# Fitting a nanobody to a halobacterial output domain

How do you bind a surface that is oily in one place and charged right beside it? Hydrocarbon side chains gain from being buried, while charged groups give up their water only if offered good partners in return. Our target, a halobacterial output domain-containing protein from Natrinema, poses this problem with hydrophobic residues on a helix and a strand, next to a loop bearing arginines.

Here is the target: MTGNDSSSTTNSRDDDSAGGFYTVHCDWNSTDSPSSAVVRAVADVTGRDVTAIQPLYEAIDPDALDRFLTHGKASARPRMLSFRFEHCDVTVDAEGRIDIKRLE

And here is the starting nanobody: QVQLQESGGGLVQAGDSLRLSCAASGRTDDIYMMGWFRQAPGKEREFVAASTLQNYYADSVKGRFTISRNNAKNTVYLQMNSLKPEDTAVYYCVAGPFVIVRDEYPDEDFDYWGQGTQVTVSS

Co-folded model of the target and the binder:
């Protein structure tokens, strides 16, 4: 038993067996920024050291990502953002959810 | 609930420049990305450019076209330089409620579409 849904870290035990799709839940108010959480989640999902992951800024501006998810206005729709990073489709929302789909 | 109105199309010569504008009205608080598609006669619609957290361009227009955005006016612009006859198309303004940051944008990524403006580039 290695993880739970309240963890900010991806755990590969649950439904990650669903063909390379992973979900992590984070609290944007308590710990690291969305950009940091994305990098750690992708590293965990791909089995790579964080230092071996391409710099996030090559895929998306980390400061803009963080501002969009943590400082946006209230709206009828949850703020959500999707981008490609390290051969994954990554979707992140203002409620703390990170979805990662491995493309290979 | 969101309306997109393009302007600035017309007939120009190869090598000329043209600037398209698109103004959004209605419930614009839910627009987080805007962009442009085009469709030449007898061809499929193709992505041209998108303005999200950063700007993205189709390979065929990189270095010649520049997208920009005025969020206070809910307006997106497409500056088209060094126009070629192959740029002849109806240009559609598009907008969507989610931020998508990548170098490919299928038309399914955009909820709102304008009626289109004709750009014709003659030799």
């Amino acid at each position: 038993m290695t993880g739970n849904d309240s963890s900010s870290t991806t755990n590969s035990r649950d439904d990650d067996s669903a063909g390379g799709f992973y979900t992590v839940h984070c609290d944007w108010n308590s710990t690291d920024s969305p950009s940091s959480a994305v990098v750690r989640a992708v590293a965990d999902v791909t089995g790579r050291d964080v230092t071996a992951i391409q710099p996030l800024y090559e895929a998306i501006d980390p400061d803009a990502l963080d501002r969009f998810l943590t400082h946006g206005k209230a709206s009828a729709r949850p703020r959500m953002l999707s981008f490609r990073f390290e051969h994954c489709d990554v979707t992140v929302d203002a409620e703390g959810r990170i979805d990662i789909k491995r493309l290979e | 609930q969101v309306q997109l109105q393009e302007s600035g199309g017309g007939l120009v010569q190869a090598g000329d420049s043209l600037r398209l504008s698109c103004a959004a009205s209605g419930r614009t608080d839910d627009i987080y990305m805007m962009g442009w598609f085009r469709q030449a006669p007898g061809k499929e619609r193709e992505f041209v450019a998108a303005s999200t957290l950063q700007n993205y361009y189709a390979d065929s227009v990189k270095g010649r076209f520049t997208i920009s955005r005025n969020n206070a006016k809910n307006t997106v612009y497409l500056q088209m330089n060094s126009l070629k006859p192959e740029d002849t198309a109806v240009y559609y303004c598009v907008a969507g409620p989610f931020v998508i940051v990548r170098d490919e944008y299928p038309d399914e990524d955009f909820d709102y579409w304008g009626q289109g403006t004709q750009v014709t580039v003659s030799s």

All the structures and binding outcomes we discuss come from a model, and none has been measured. Numbering runs sequentially along each chain, not by an antibody scheme, and residues belong to the nanobody unless I assign them to the target. Each design is built on, and compared with, the best so far, which I call the working design. We begin with one that the model cannot place reliably on the target.

## 1. P97S/F98R/V99P

We first make P97S/F98R/V99P in CDR3, the third binding loop, and predicted binding is reduced. These replacements move a proline along the loop and exchange an aromatic ring for a positive charge. Neither version has a dependable pose, so contacts cannot tell us which change matters.

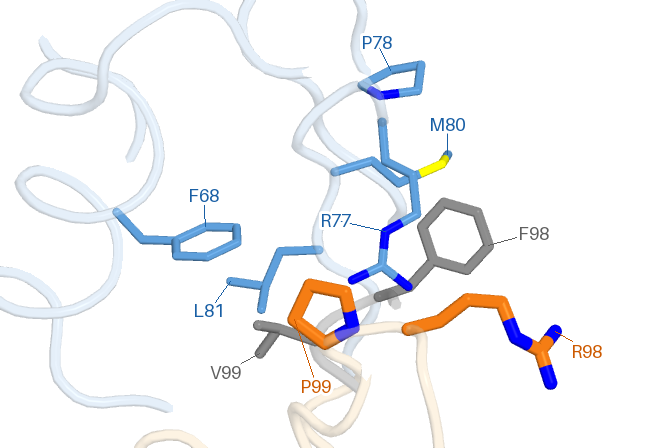
V99P and F98R are shown with old side chains in gray, new ones in orange, and target F68, R77, P78, M80 and L81 in blue. These views use one predicted model apiece and draw its polar contacts as dashes; the text goes by what most predictions agree on, which may be fewer bonds.

## 2. F98N/V99H/I100H

With F98N/V99H/I100H, the predicted effect is negative. A hydrophobic run in CDR3 becomes polar, which may remove surface that could be buried. That is only an inference, since the placement remains uncertain.

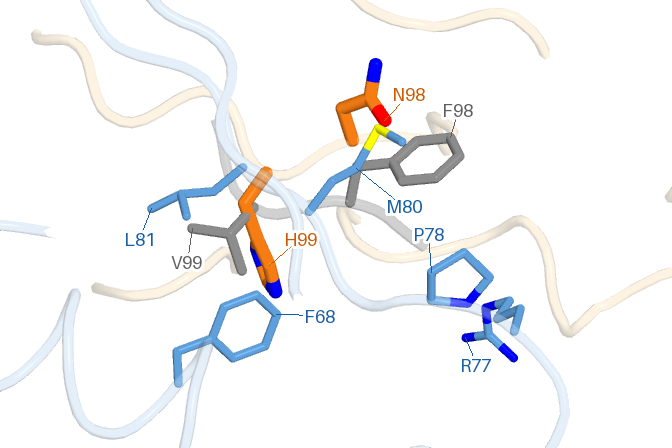
V99H and F98N appear with target F68, R77, P78, M80 and L81.

## 3. P97N

P97N alone leaves predicted binding essentially unchanged. Asparagine frees the backbone from proline's ring and adds an amide, but no settled pose emerges, and we keep the starting sequence.

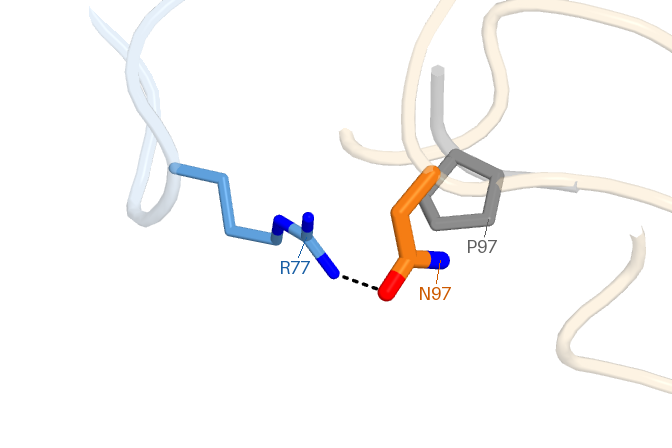
P97N is shown with target R77.

## 4. L53V/I100V/V101E

L53V/I100V/V101E is computed to be unfavorable. It shortens hydrophobic side chains in CDR2 and CDR3 and puts an acid at position 101. Without a trustworthy complex, we cannot separate those effects.

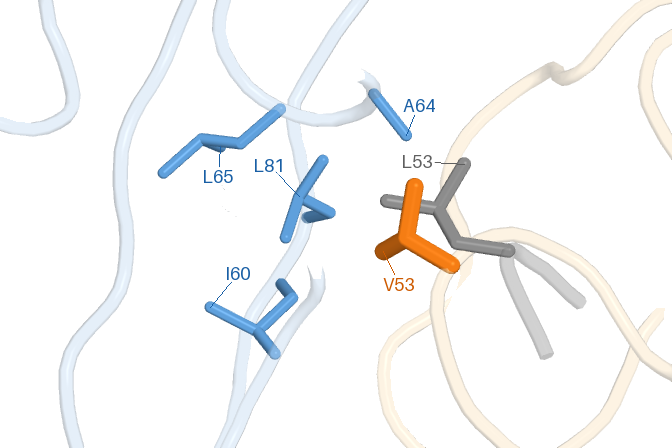
L53V appears with target I60, A64, L65 and L81.

## 5. L53N

L53N makes the nanobody less likely to bind, by the model. Asparagine is close to leucine in size but polar, so this CDR2 position may need hydrocarbon. We still have no reliable contacts to check that against.

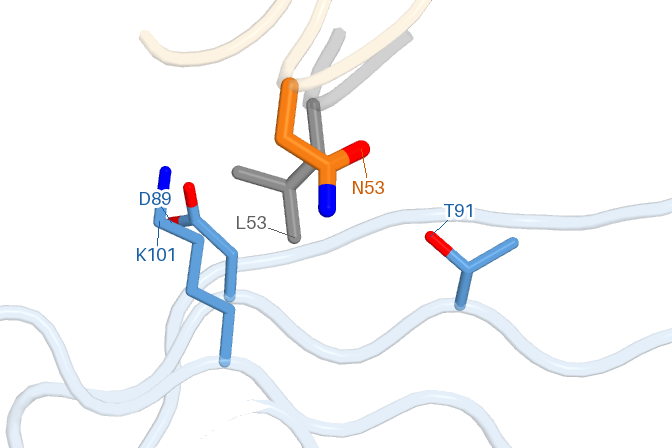
L53N is shown with target D89, T91 and K101, the old binder laid onto the new pose.

## 6. V101I

V101I is predicted to be tolerated, with no clear gain. The side chain grows by a carbon while staying branched and nonpolar. The pose remains unresolved, and we keep valine.

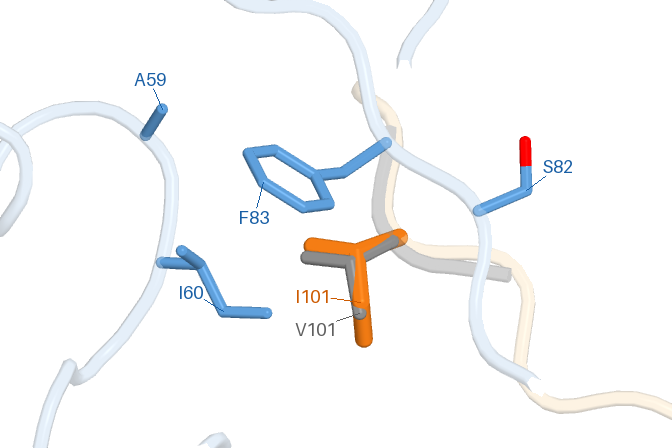
V101I appears with target A59, I60, S82 and F83.

## 7. L53I

After L53I, predicted binding is about the same. There is again no dependable pose, but compare this with asparagine: moving a methyl branch is accepted where adding polarity is not. The working design is still our starting sequence.

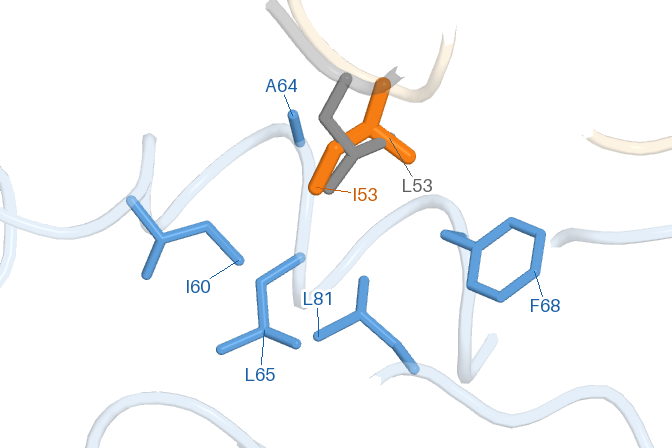
L53I is shown with target I60, A64, L65, F68 and L81.

## 8. F98I

Now we make F98I, and predicted binding is improved. The model also places the nanobody with confidence, with I98 resting against M80 and L81 on the target's strand. A compact aliphatic side chain may fit these nonpolar neighbors better than a broad ring, although we have no reliable view of the phenylalanine for comparison. We carry F98I forward.

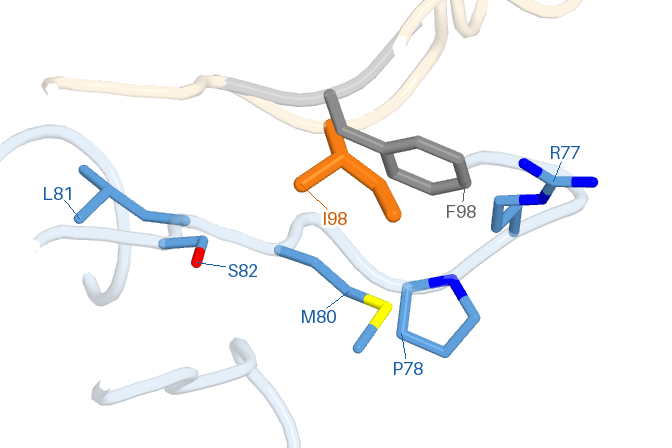
F98I appears with target R77, P78, M80, L81 and S82.

## 9. D30E/I100T/V101N

D30E/I100T/V101N is predicted to be severely damaging. In the working design, D30 only grazes target R77, and I100 only grazes target S82. V101 does more, packing against target I60 and making a backbone-to-backbone hydrogen bond with target S82. After the replacements, the pose is no longer reliable. A polar group beside that isoleucine is a plausible cause, but this design does not isolate it.

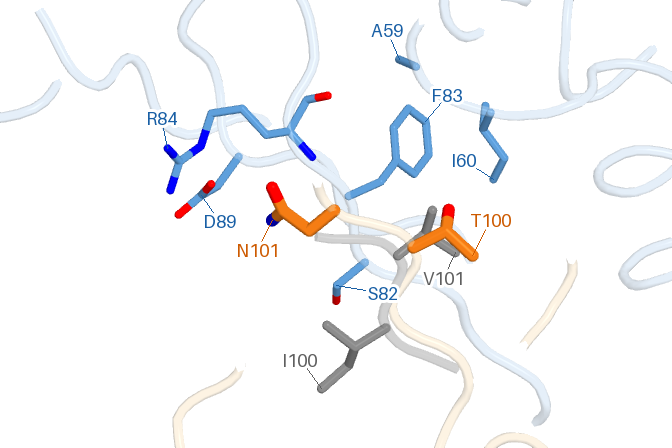
V101N and I100T are shown with target A59, I60, S82, F83 and R84.

## 10. L53D

For L53D, the predicted effect is strongly negative. L53 sits against target I60, A64 and L81, and with aspartate the model loses its confident placement. Those side chains offer a carboxylate nothing in exchange for its water. A need for hydrophobic packing would also explain the earlier asparagine and isoleucine results.

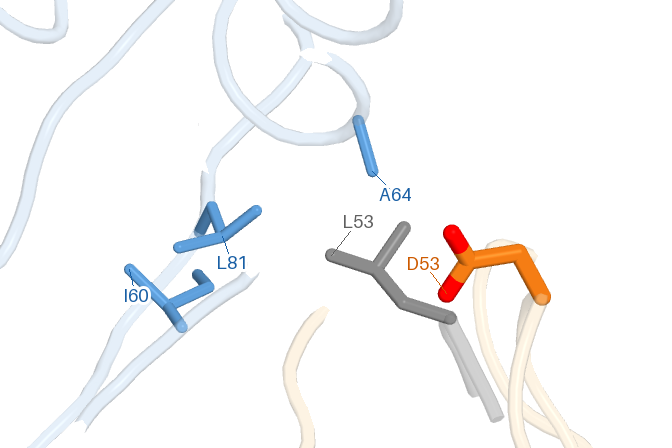
L53D is laid onto the earlier design's pose, with target I60, A64 and L81.

## 11. I31T

With I31T in CDR1, the nanobody is more likely to bind, by the model. Isoleucine has no consistent partner here. Threonine hydrogen-bonds to target R77, engages it through the backbone as well, and packs against target R79.

The neighbors rearrange too. D30 gains a salt bridge with target R79, and Y32 leaves target F68 and R79 to pack against and hydrogen-bond with target R77, while P97 stops packing on that arginine. A small hydroxyl-bearing residue seems to suit this charged loop, and I31T joins the working design.

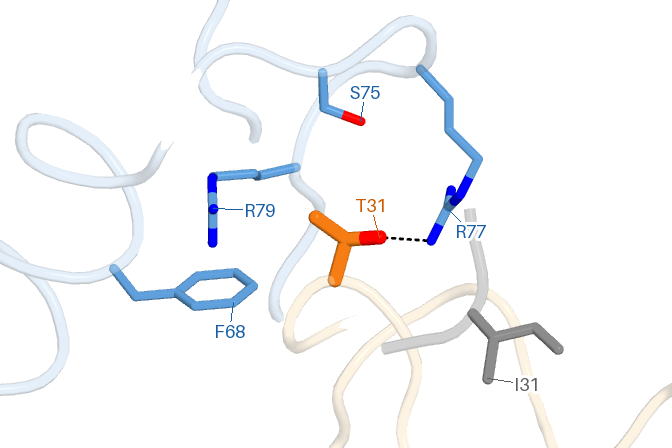
I31T appears with target F68, S75, R77 and R79, the old binder laid onto the new pose.

## 12. D107E

D107E is computed to be highly unfavorable. D107 has no lasting contact with the target, yet lengthening it by a methylene leaves the pose uncertain. The contacts do not explain this; an effect on the shape of CDR3 is one possibility.

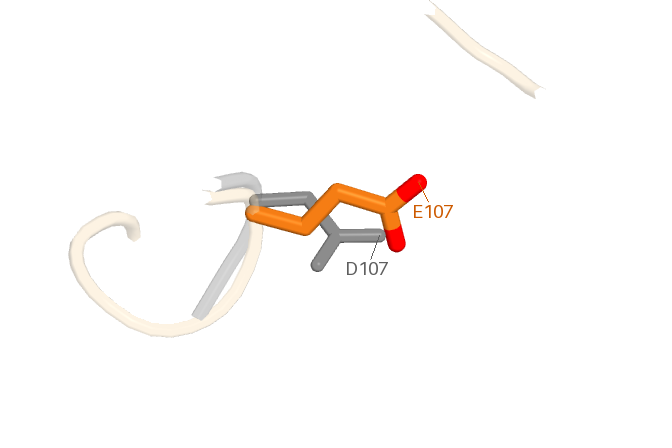
D107E is laid onto the earlier design's pose, with no target residue near enough to draw.

## 13. P97N

We return to P97N, now alongside T31 and I98, and predicted binding is sharply reduced. Proline's backbone hydrogen bond to target R77 gives way to simple packing by asparagine. Y32 gains packing against target R79, but T31 loses its hydrogen bonds to target R77, and D30 loses its salt bridge. A replacement that was neutral earlier may be costly now because there is a polar network to disturb.

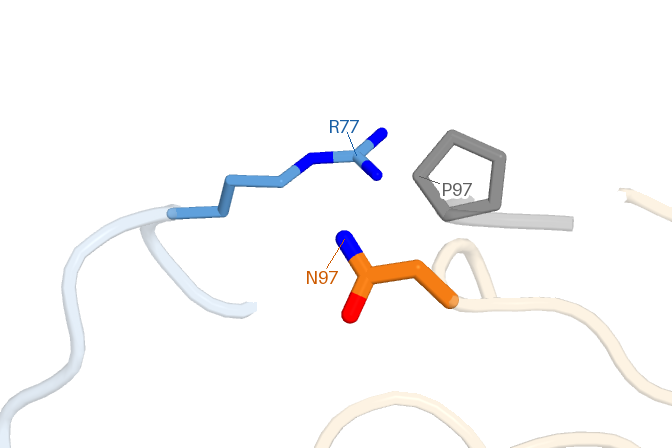
P97N appears with target R77.

## 14. V101H

V101H is predicted to be damaging. Histidine keeps neither valine's packing on target I60 nor its backbone bond with target S82, and the nanobody shifts. T31 now meets target F68, Q54 bonds to the backbone of target D61, and P97 packs on target R77, but hydrogen bonds from T31, Y32 and P97 to that arginine are lost. Since isoleucine was tolerated, the trouble is probably the ring's shape or polarity.

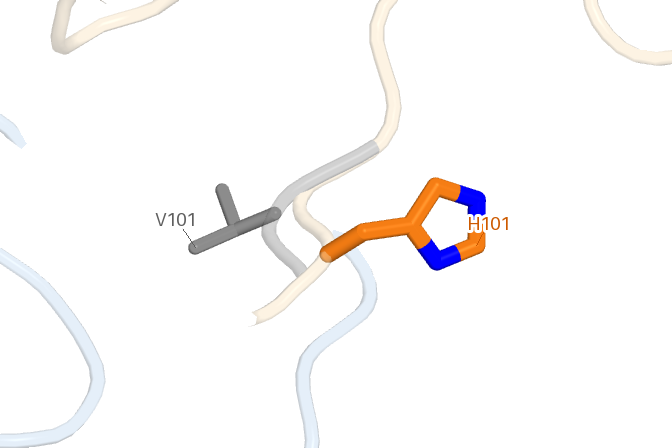
V101H is shown with the old binder laid onto the new pose and no target residue in drawing range.

## 15. N55T/Y56N/P97N

For N55T/Y56N/P97N, the predicted effect is positive. Positions 55 and 56 make no persistent target contact before or after. N97 retains the backbone hydrogen bond to target R77, the CDR1 network survives, and I98 stops packing on target L81.

Design 13 has the same parent and lacks only N55T/Y56N, so that pair makes the difference when N97 is present. The contacts do not show how, or which of the two matters. We carry all three replacements forward.

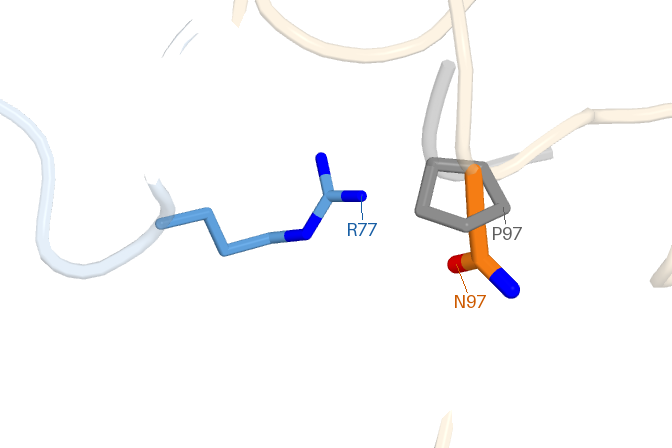
The P97N replacement is drawn with target R77.

## 16. L53Y/I100L/V101Q

L53Y/I100L/V101Q leaves the nanobody much less likely to bind, by the model. Beforehand, L53 nestles among target I60, A64, F68 and L81, I100 brushes target S82, and V101 engages target I60 and S82. Afterward there is no dependable pose. Tyrosine may be too bulky and glutamine too polar for this patch, though we cannot assign blame individually.

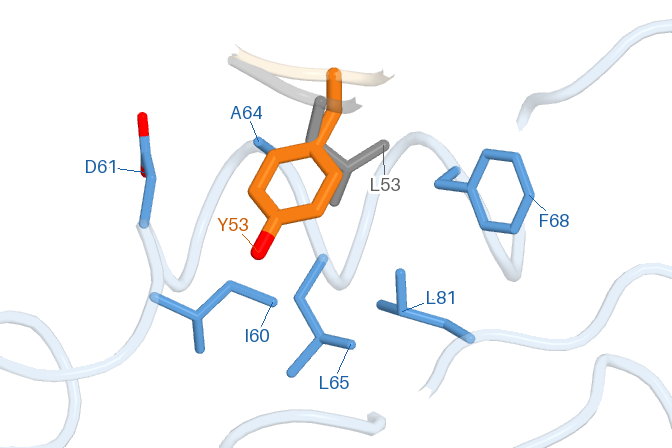
L53Y is laid onto the earlier design's pose, with target I60, A64, L65, F68 and L81.

## 17. Y32Q

With Y32Q, predicted binding is greatly reduced. Tyrosine both packs against and hydrogen-bonds to target R77, whereas glutamine merely skims target F68 and R79. T31 loses its bonds to target R77, D30 switches its salt bridge from target R79 to R77, and the nanobody's R27 brings a like charge near target R77. A neutral, flexible amide apparently cannot stand in for the phenol ring.

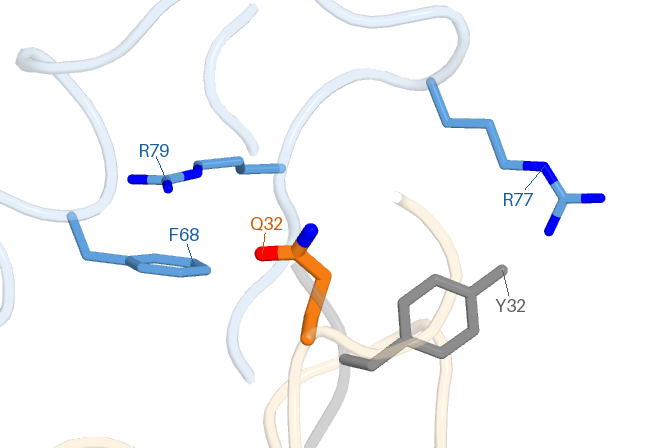
Y32Q appears with target F68, R77 and R79.

## 18. Y32D/N97Y/I100W

Y32D/N97Y/I100W is predicted to be tolerated, about level with the working design. D32 gives up tyrosine's hold on target R77, instead packing on target F68 and forming a salt bridge with target R79. Y97 trades the backbone bond to target R77 for packing on target R77, P78 and M80 and a hydrogen bond to that proline's backbone. W100 packs against target S82, which isoleucine only brushes.

Elsewhere, T31 loses its bonds to target R77 and D30 moves its salt bridge there, while D29 bonds to the backbone of target A76 and V101 reaches target L81. Gains seem to offset losses, perhaps because another tyrosine now covers the arginine. We keep the working design.

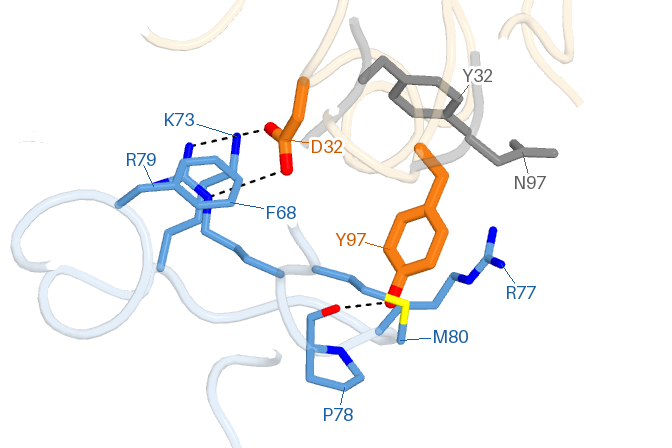
N97Y and Y32D are shown with target F68, R77, P78, R79 and M80.

## 19. Y32V

Y32V is computed to be strongly unfavorable. Valine makes no stable target contact, and both T31 and N97 lose their hydrogen bonds to target R77. Short and without a hydroxyl, it probably cannot hold the arginine in place for its neighbors as tyrosine seems to, and here no new contacts compensate.

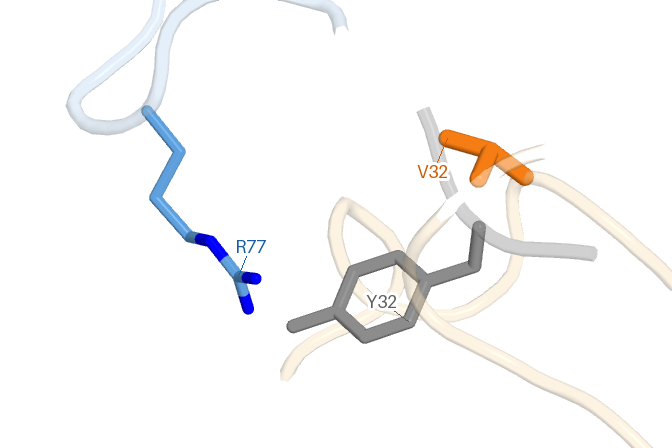
Y32V appears with target R77.

## What this target wants

The best design overall is design 15, carrying I31T/N55T/Y56N/P97N/F98I. Its predicted binding is greatly improved over the start, and the model is confident in its interface.

Here is its sequence: QVQLQESGGGLVQAGDSLRLSCAASGRTDDTYMMGWFRQAPGKEREFVAASTLQTNYADSVKGRFTISRNNAKNTVYLQMNSLKPEDTAVYYCVAGNIVIVRDEYPDEDFDYWGQGTQVTVSS

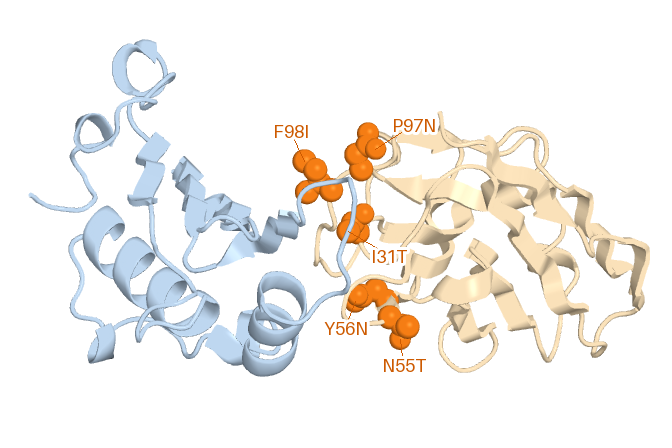
The whole final complex shows the target in pale blue, the binder in pale orange, and side chains that differ from the start as orange spheres.

On the oily side of the site, the predictions favor moderately sized aliphatic residues. L53 covers target I60, A64, F68 and L81. V99 and V101 pack on target L81 and I60, respectively, and both pair their backbones with target S82. Isoleucine is favored over phenylalanine at 98, although it is not among the steady contacts of the final interface.

On the charged side, they favor acids and hydrogen-bonding groups, together with an aromatic ring against arginine. D29 bonds to target S75, D30 pairs with target R79, and T31, Y32 and the backbone of N97 converge on target R77. One possible strain remains untested, where R102 lies close to the like charge of target R84.

The predictions argue against polar or charged side chains at 53 and 101, against removing Y32 without compensating contacts, and against lengthening D107, even though it makes no steady contact. They also favor judging each replacement in its context, since asparagine at 97 can be neutral, damaging or part of an improvement, depending on the sequence around it.